Side-chain swaps in a minibinder against a DUF2505 protein

The target was a DUF2505 domain-containing protein from Nocardioidaceae, possibly just one domain of it: MKFSFSMSYDAAPDRVYAMLGEPEFREQVCAAGYAVRHNVSLTHSGTGMTVVMDQYLPTRGIPPVAAKFVGEELHIVQTEEWSGPEGASLDIAIPGKPGWVKGAITLAAAGSRTVETITGEVKINVPLVGGKLEKMIEQVIEAAMRNEERVGHSWLDGDR

The starting binder had 64 residues: EEEEEELLELLFIVIVLFDYAARAFRESFPGDEERDRFLKSLFKNFSEIVKDLLSAIKEVEEQQ

In silico complex, binder last:
């Protein structure tokens, strides 16, 4: 399933890219997403960067009969490869599970503002529910992006 | 059995992702109408997936 979502910031692209290049910003996004644990690895290289976010989501409250199969946390890995300030590749996965999210990020000026656009594809190779699950993952990605946008608005306004 | 275990694991992944999306979107959209539309759509999709998975689990159990 293909998707496209956009975030808008009241700042020029160089300020938005600088924000995305701050490990503290990435950590605030993970914390705002209710991860019980997270790890941010961010490495600058030239004008680009590599970002890896490990997020561990709580599984508390699941029925005991199934708890032994999932453990206490769901591990999600997001990887971004920025060749420069205009855009990146995007990969999101649950390690060891079928399916993937692959896409691209772009930053573009819109007057005095910046639009960050995330495009990509969700592919879940499970029988029976694969298509419905792809739709649900698209909704999860939308929610994650709105969470990032909210944190970014606060960050750019000086709330830190 | 392994097939039943895989279906149960998928069910719990779905539950965790639903909980995350519902909380994250609720926090990000304080406007009632847009938030309610998203949450209703998310819950509908979640419920359909859960129904299908529970049916599949039941079929696996009946084959045993």
């Amino acid at each position: 399933m293909k998707f496209s979502f956009s975030m808008s910031y009241d700042a020029a692209p160089d300020r938005v890219y600088a924000m995305l290049g701050e490990p503290e910003f990435r950590e605030q996004v993970c914390a705002a997403g209710y991860a019980v644990r997270h790890n941010v690895s961010l490495t600058h290289s030239g004008t680009g960067m590599t970002v890896v976010m490990d997020q561990y989501l709580p599984t508390r409250g699941i029925p005991p009969v199934a708890a032994k199969f999932v453990g206490e946390e769901l591990h999600i890995v997001q990887t971004e490869e920025w060749s420069g300030p205009e855009g990146a590749s995007l990969d999101i996965a649950i390690p060891g599970k079928p399916g993937w999210v692959k896409g691209a990020i772009t930053l573009a000026a819109a007057g005095s503002r910046t639009v960050e656009t995330i495009t990509g594809e969700v592919k879940i190779n499970v029988p029976l529910v694969g298509g419905k699950l792809e739709k649900m993952i698209e909704q999860v990605i939308e929610a994650a992006m709105r969470n990032e946008e909210r944190v970014g608005h606060s960050w750019l306004d000086g709330d830190r | 059995e392994e097939e039943e275990e895989e279906l149960l694991e998928l069910l719990f992944i779905v539950i965790v992702l639903f909980d995350y999306a519902a909380r994250a979107f609720r926090e990000s959209f304080p406007g009632d109408e847009e938030r309610d539309r998203f949450l209703k759509s998310l819950f509908k999709n979640f419920s359909e997936i859960v129904k299908d998975l529970l049916s599949a689990i039941k079929e696996v159990e009946e084959q045993q």

The binder's first helix ran from target Phe69 and Lys97, past Leu57, Leu74 and Val140, to Tyr34 and Arg146. Its second helix lay along the target stretch from Leu128 to Glu142. All structures and outcomes here were computed, and none was measured at the bench. Each candidate was compared with the reference, meaning the best design up to that point.

1. Changing valine 14 to glutamate, tyrosine 20 to phenylalanine and leucine 42 to methionine made predicted binding much weaker. Glu14 put a charge against the target's greasy Leu133 and Met136, a plausible cost. Phe20 kept target Gly33, Leu57 and Val140 but lost Ala144, while Met42 still met target Gln139. The blame could not be divided, and the starting design remained the reference.

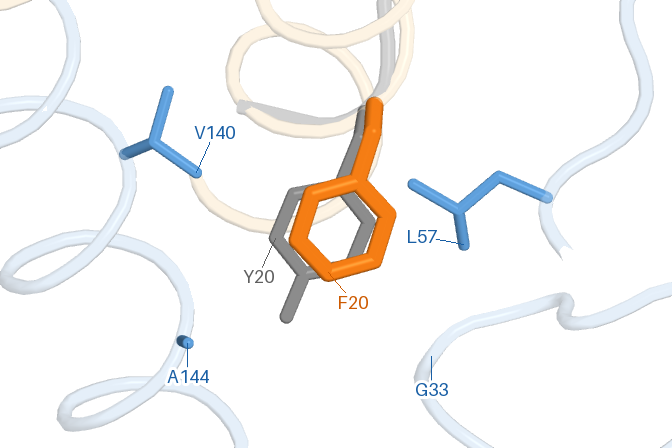
Tyrosine 20 to phenylalanine near target Gly33, Leu57, Val140 and Ala144, with the old side chain gray, the new one orange and target residues blue. Here and below, any dashes link polar atoms that lie close in one sampled model; the text counts only contacts that most of the models share.

2. Glutamate 27 to phenylalanine with isoleucine 49 to leucine left predicted affinity about the same. Position 27 gave up its hydrogen bond to target Tyr34 and made one through its backbone to target Arg150. Leu49 stayed against target Val129, Lys132 and Met136 and added Leu133, so either aliphatic shape seemed to fit. Neither swap was kept.

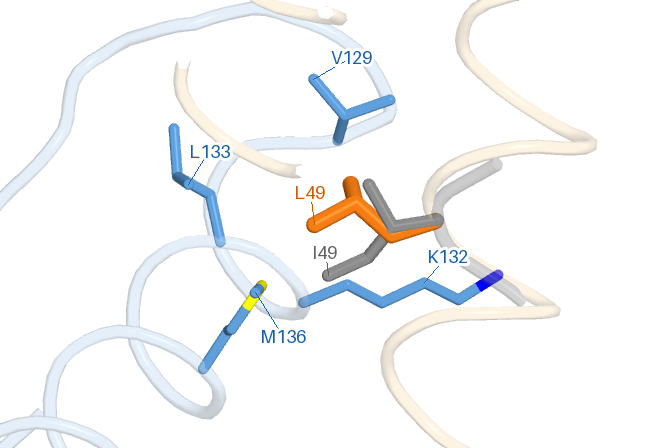
Isoleucine 49 to leucine beside target Val129, Lys132, Leu133 and Met136.

3. Leucine 17 to glutamine plus serine 41 to alanine was strongly disfavored by the calculation and was dropped. Gln17 still reached target Leu74 and Val140, and now Ile137, but these hydrocarbon side chains offered its amide no hydrogen-bond partner. Ala41 lacked the hydroxyl that had bonded to target Gln139. Either change could have hurt.

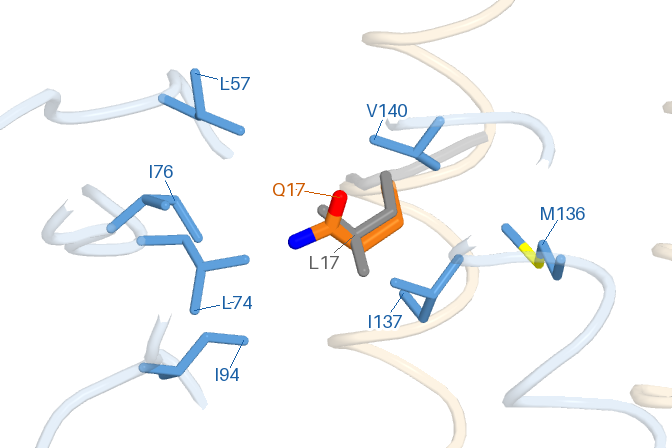
Leucine 17 to glutamine among target Leu74, Ile137 and Val140.

4. Serine 28 to alanine together with glutamate 34 to arginine was expected to enhance affinity, and this became the reference. The contacts did not explain why. Ala28 stayed against target Arg146 but lost serine's hydrogen bond to the target Asn147 backbone, and binder position 34 had no consistent partner before or after. Alanine's preference for helices may have helped, as may the change in charge.

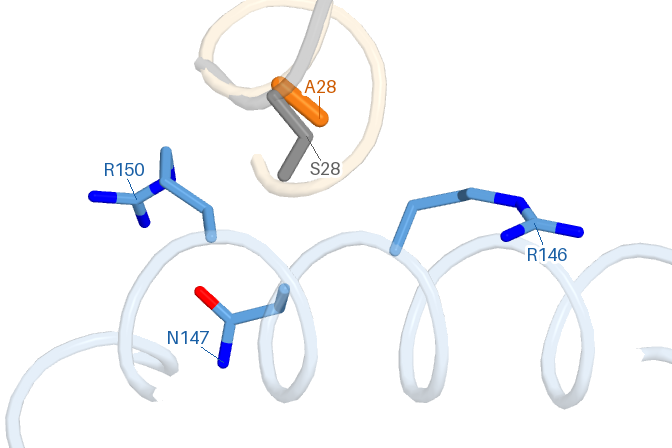
Serine 28 to alanine next to target Arg146, Asn147 and Arg150.

5. Predicted binding was weaker with leucine 10 to glutamate and asparagine 45 to glycine, so both were discarded. Leu10 had rested on target Val126, whereas glutamate only grazed Val126 and Val129, a nonpolar patch ill suited to a charge. Gly45 lost the hydrogen bond to target Gln139, and glycine may also have loosened the second helix.

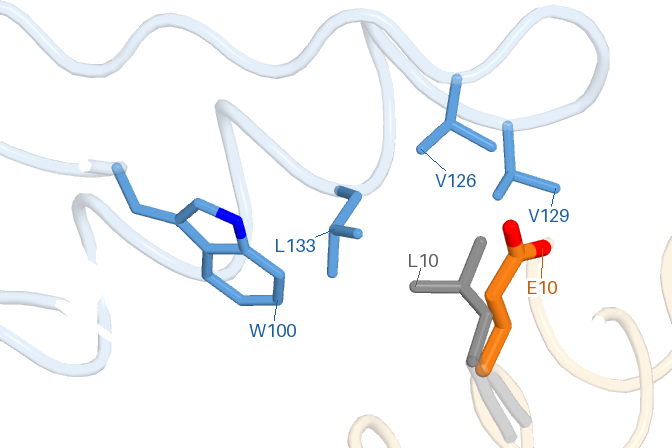
Leucine 10 to glutamate near target Trp100, Val126, Val129 and Leu133.

6. The calculation was indifferent to glutamate 27 to methionine combined with aspartate 52 to tryptophan, and the reference stood. Met27 still leaned on target Tyr34 but lost the hydrogen bond to it, along with a salt bridge to target Arg150. Trp52 kept target Val129 while giving up Leu128 and the salt bridge to Lys132. Binder Glu48 paired with that lysine instead, perhaps compensating.

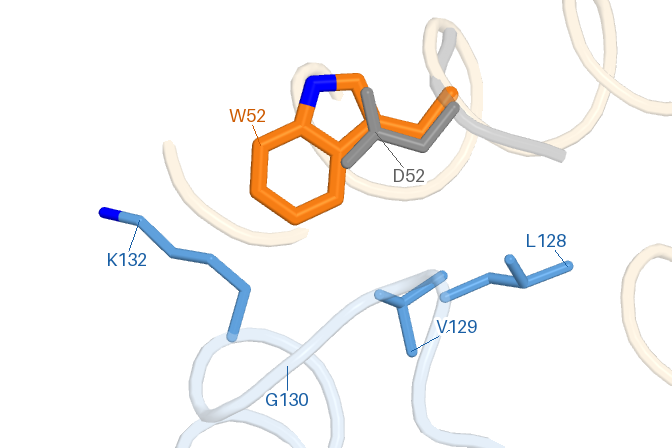
Aspartate 52 to tryptophan beside target Leu128, Val129 and Lys132.

7. Phenylalanine 12 to tyrosine, isoleucine 13 to valine and aspartate 52 to isoleucine together barely moved predicted affinity, and were not retained. Tyr12 held target Ile62 and Val70 and added Ala66. Val13 kept target Leu74 and traded Lys97 for Trp100, so both conservative swaps preserved nonpolar contact. Ile52 lay against target Leu128, Val129 and Lys132, with binder Glu48 again supplying the salt bridge.

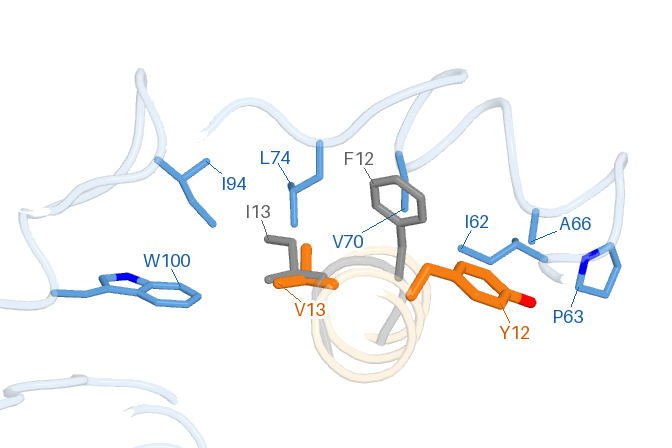
Phenylalanine 12 to tyrosine and isoleucine 13 to valine, with target Ile62, Ala66, Val70, Leu74 and Trp100.

8. Glutamate 9 to isoleucine and alanine 21 to tryptophan were expected to reduce affinity sharply, and both were dropped. The binder could no longer be placed reliably, so there were no new contacts to read. Ala21 had sat against target Val140, where an indole probably lacked room. Isoleucine also could not replace the salt bridge from Glu9 to target Lys97.

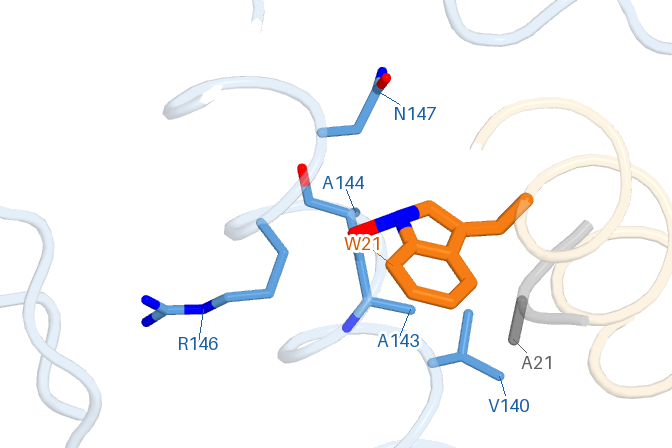
Alanine 21 to tryptophan near target Val140, Ala143 and Ala144.

9. With leucine 10 to arginine, valine 14 to leucine and serine 41 to alanine, predicted binding was far weaker, leaving the reference in place. Arg10 still touched target Val126, but again brought a charge to that nonpolar patch. The larger Leu14 reached target Leu133 as well as Met136, and Ala41 bonded to target Gln139 only through its backbone. Contacts largely survived, so they did not reveal the cause.

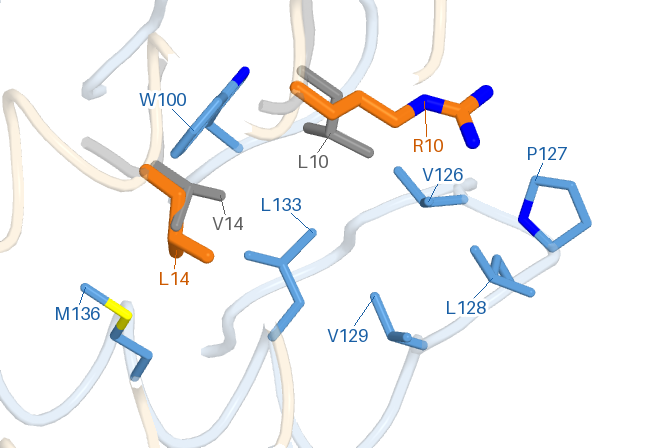
Leucine 10 to arginine and valine 14 to leucine, with target Val126, Leu133 and Met136.

10. The calculation heavily disfavored valine 14 to isoleucine paired with leucine 17 to asparagine, and neither was kept. Asn17 retained target Val140 but lost Leu74, and like glutamine it put an amide in hydrophobic surroundings. That seemed the likelier cause, although Ile14, which added target Leu133 to Met136, could not be cleared.

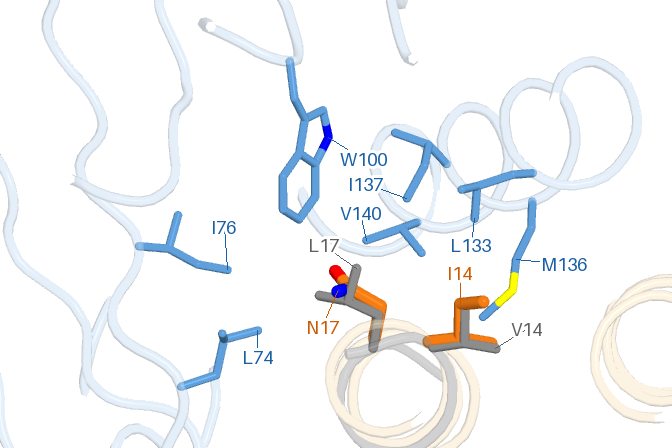
Valine 14 to isoleucine and leucine 17 to asparagine, with target Leu74, Leu133, Met136 and Val140.

11. Glutamate 9 to alanine with phenylalanine 29 to lysine was expected to reduce affinity, so the reference held. Ala9 touched target Phe69 but had no polar group for Lys97. Phe29 had lain against target Arg146, a good partner for an aromatic ring, whereas the like-charged Lys29 found no lasting contact. Binder Leu17 and Phe25 also slipped off target Val140 and Glu142, respectively.

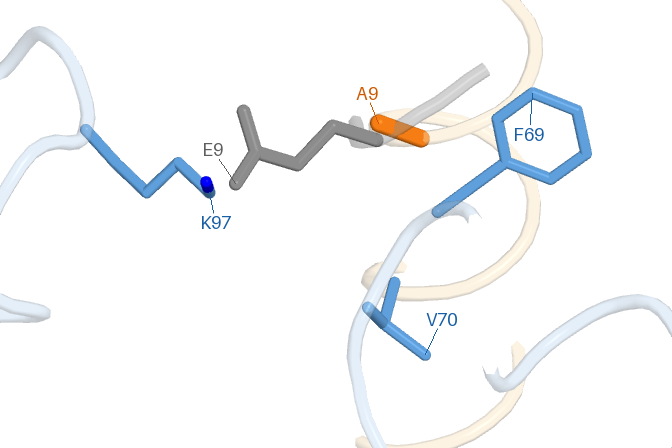
Glutamate 9 to alanine near target Phe69, Val70 and Lys97.

12. Valine 16 to phenylalanine, leucine 17 to lysine and leucine 42 to isoleucine gave much weaker predicted binding and were discarded. No dependable binding arrangement emerged. Lysine probably suited target Leu74 and Val140 no better than the amides had, and phenylalanine may have overfilled valine's place among target Leu57, Thr59 and Leu74. The effect of replacing Leu42, next to target Gln139, was unclear.

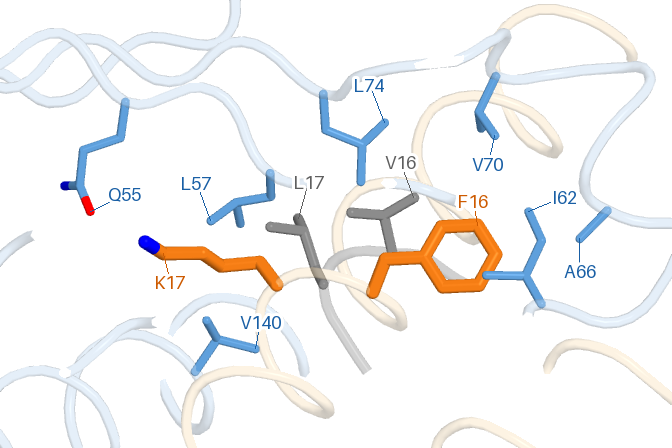
Valine 16 to phenylalanine and leucine 17 to lysine, with target Leu57, Leu74 and Val140.

13. Predicted affinity was essentially unchanged by valine 14 to serine, isoleucine 15 to alanine and phenylalanine 38 to tryptophan, and none was adopted. Ser14 only brushed target Met136 and Leu133, and position 15 stayed marginal to target Ile62. Trp38 kept target Gln139 and Glu142, hydrogen-bonded to the latter and added Ala143. Its gains may have offset the thinner packing at position 14.

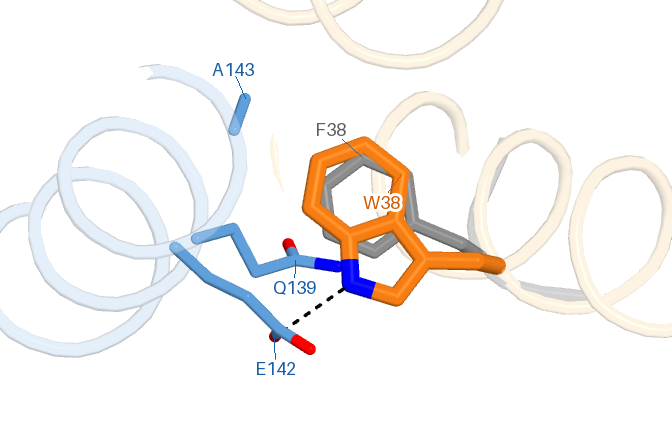
Phenylalanine 38 to tryptophan beside target Gln139, Glu142 and Ala143.

14. Glutamate 27 to aspartate plus aspartate 32 to serine was favored by the calculation and became the reference. The shorter Asp27 kept its packing and hydrogen bond with target Tyr34 but lost the Arg150 salt bridge. Binder position 32 stayed off the interface. Binder Phe46 gained target Met136, while binder Arg34 came near the like-charged target Arg146. These mixed changes did not clearly account for the improvement.

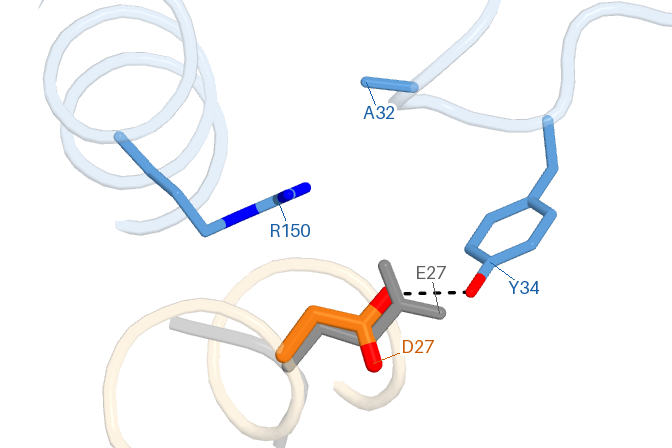
Glutamate 27 to aspartate near target Ala32, Tyr34 and Arg150.

15. Valine 16 to isoleucine and asparagine 45 to isoleucine made no real difference to predicted binding and were not kept. Ile16 added target Ile62 to Leu57, Thr59 and Leu74, although binder Ile13 lost target Ile94 and Trp100. Ile45 exchanged the hydrogen bond to target Gln139 for packing against Lys132, Lys135 and Met136, a substitute that glycine could not have offered.

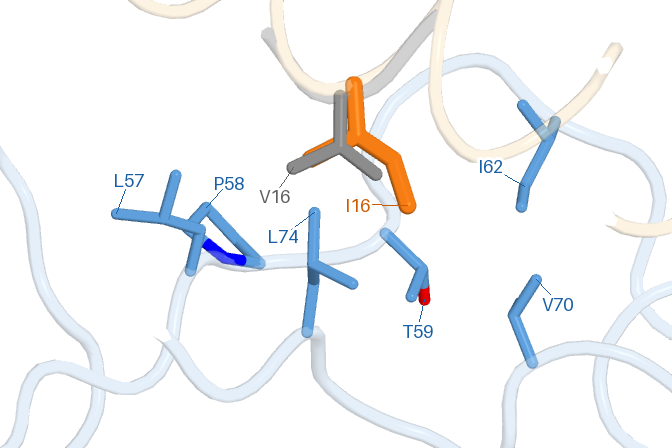
Valine 16 to isoleucine among target Leu57, Thr59, Ile62 and Leu74.

16. Predicted binding was stronger with glutamate 9 to serine, arginine 26 to serine and alanine 56 to methionine, and all were carried into a new reference. Ser9 hydrogen-bonded to target Lys97, which the earlier alanine and isoleucine side chains could not do, and binder Glu6 took over the salt bridge. Met56 settled against target Leu128, which alanine had hardly reached. Position 26 stayed clear of the target. Both new interactions were plausible contributors, but no swap was tested alone.

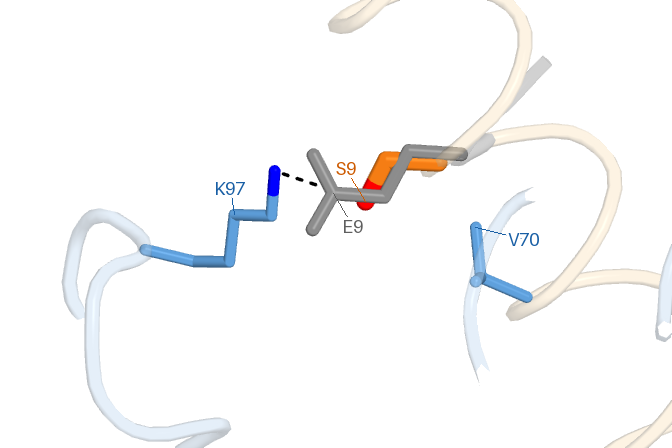
Glutamate 9 to serine beside target Val70 and Lys97.

17. Leucine 8 to arginine with asparagine 45 to isoleucine was neither favored nor disfavored by the calculation, so the reference stayed. Arg8 lay against target Phe69 as leucine had, and binder Leu11, Leu54 and Ile57 also met that ring. Ile45 again traded its bond to target Gln139 for contact with Lys132, Lys135 and Met136, apparently an even exchange.

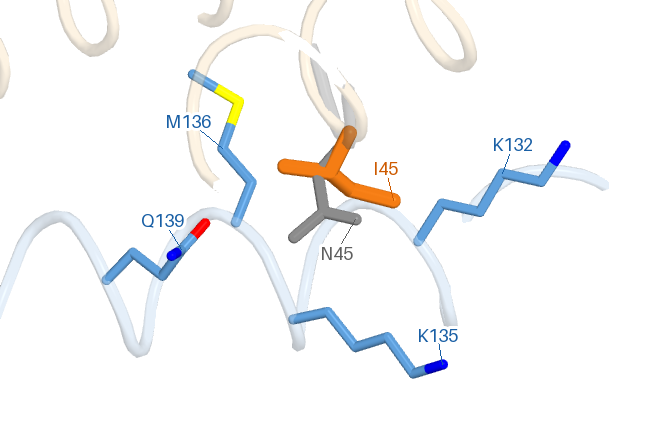
Asparagine 45 to isoleucine near target Lys132, Lys135, Met136 and Gln139.

18. Leucine 8 to arginine and phenylalanine 38 to tyrosine left expected affinity roughly level, and neither was taken up. This time Arg8 only skimmed target Phe69, suggesting that this contact mattered little. Tyr38 kept target Gln139 and Glu142, lost Ala143 and hydrogen-bonded to the Gln139 backbone. As with tryptophan, a different aromatic ring seemed acceptable.

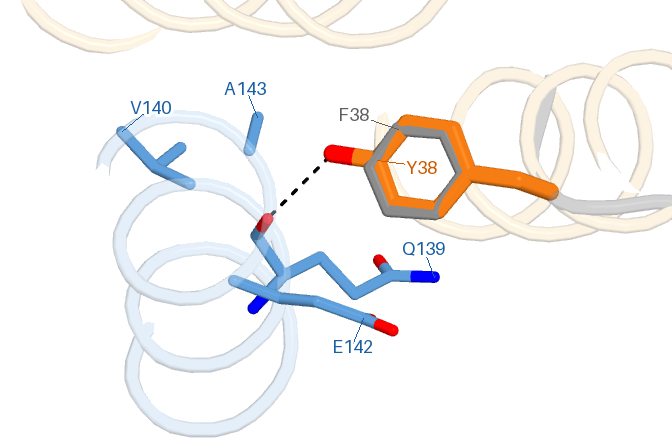
Phenylalanine 38 to tyrosine beside target Gln139, Glu142 and Ala143.

The best design overall was candidate 16, with a confidently modelled interface and much stronger predicted binding than the start. It carried Ser9, Ser26, Asp27, Ala28, Ser32, Arg34 and Met56: EEEEEELLSLLFIVIVLFDYAARAFSDAFPGSERRDRFLKSLFKNFSEIVKDLLSMIKEVEEQQ

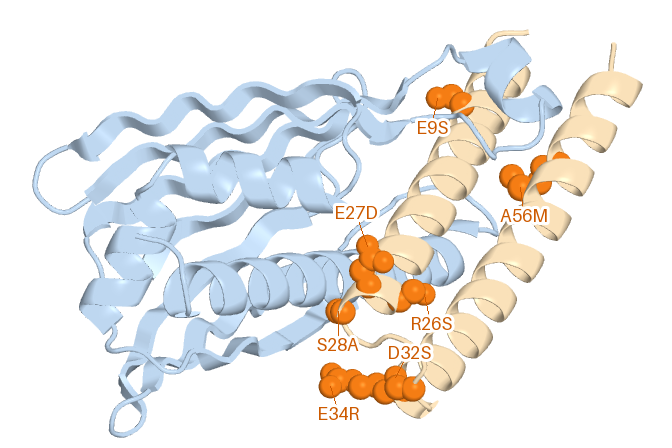
The final complex, with the target pale blue, the binder pale orange and side chains that differ from the start as orange spheres.

Since swaps always came in groups, what this target wants has to be inferred. The predictions favored a hydrophobic face on the binder's first helix: Leu10 at target Trp100 and Val126, Phe12 and Ile13 around target Leu74, valine or isoleucine at 16 by target Leu57, and Leu17, Tyr20 and a small Ala21 around target Val140. The second helix contributed an aromatic at 38, Ser41 and Leu42 by target Gln139, asparagine or isoleucine at 45, and an aliphatic at 49 against target Met136.

Toward the edges, the favored designs had a polar partner for target Lys97 at binder position 9, Asp27 at target Tyr34, Ala28 and Phe29 at target Arg146, and Met56 at target Leu128. Binder positions 8, 27 and 52 tolerated quite different side chains, and extra contacts alone did not ensure better predicted binding.

On the binder, the predictions argued most consistently against polar or charged residues at 17 and charges at 10. Bulky rings at 16 or 21, anything larger than valine at 14, nonpolar residues at 9, lysine at 29, alanine at 41, replacements for Leu42 and glycine at 45 also appeared only in disfavored candidates, though some may simply have shared in a companion swap's cost.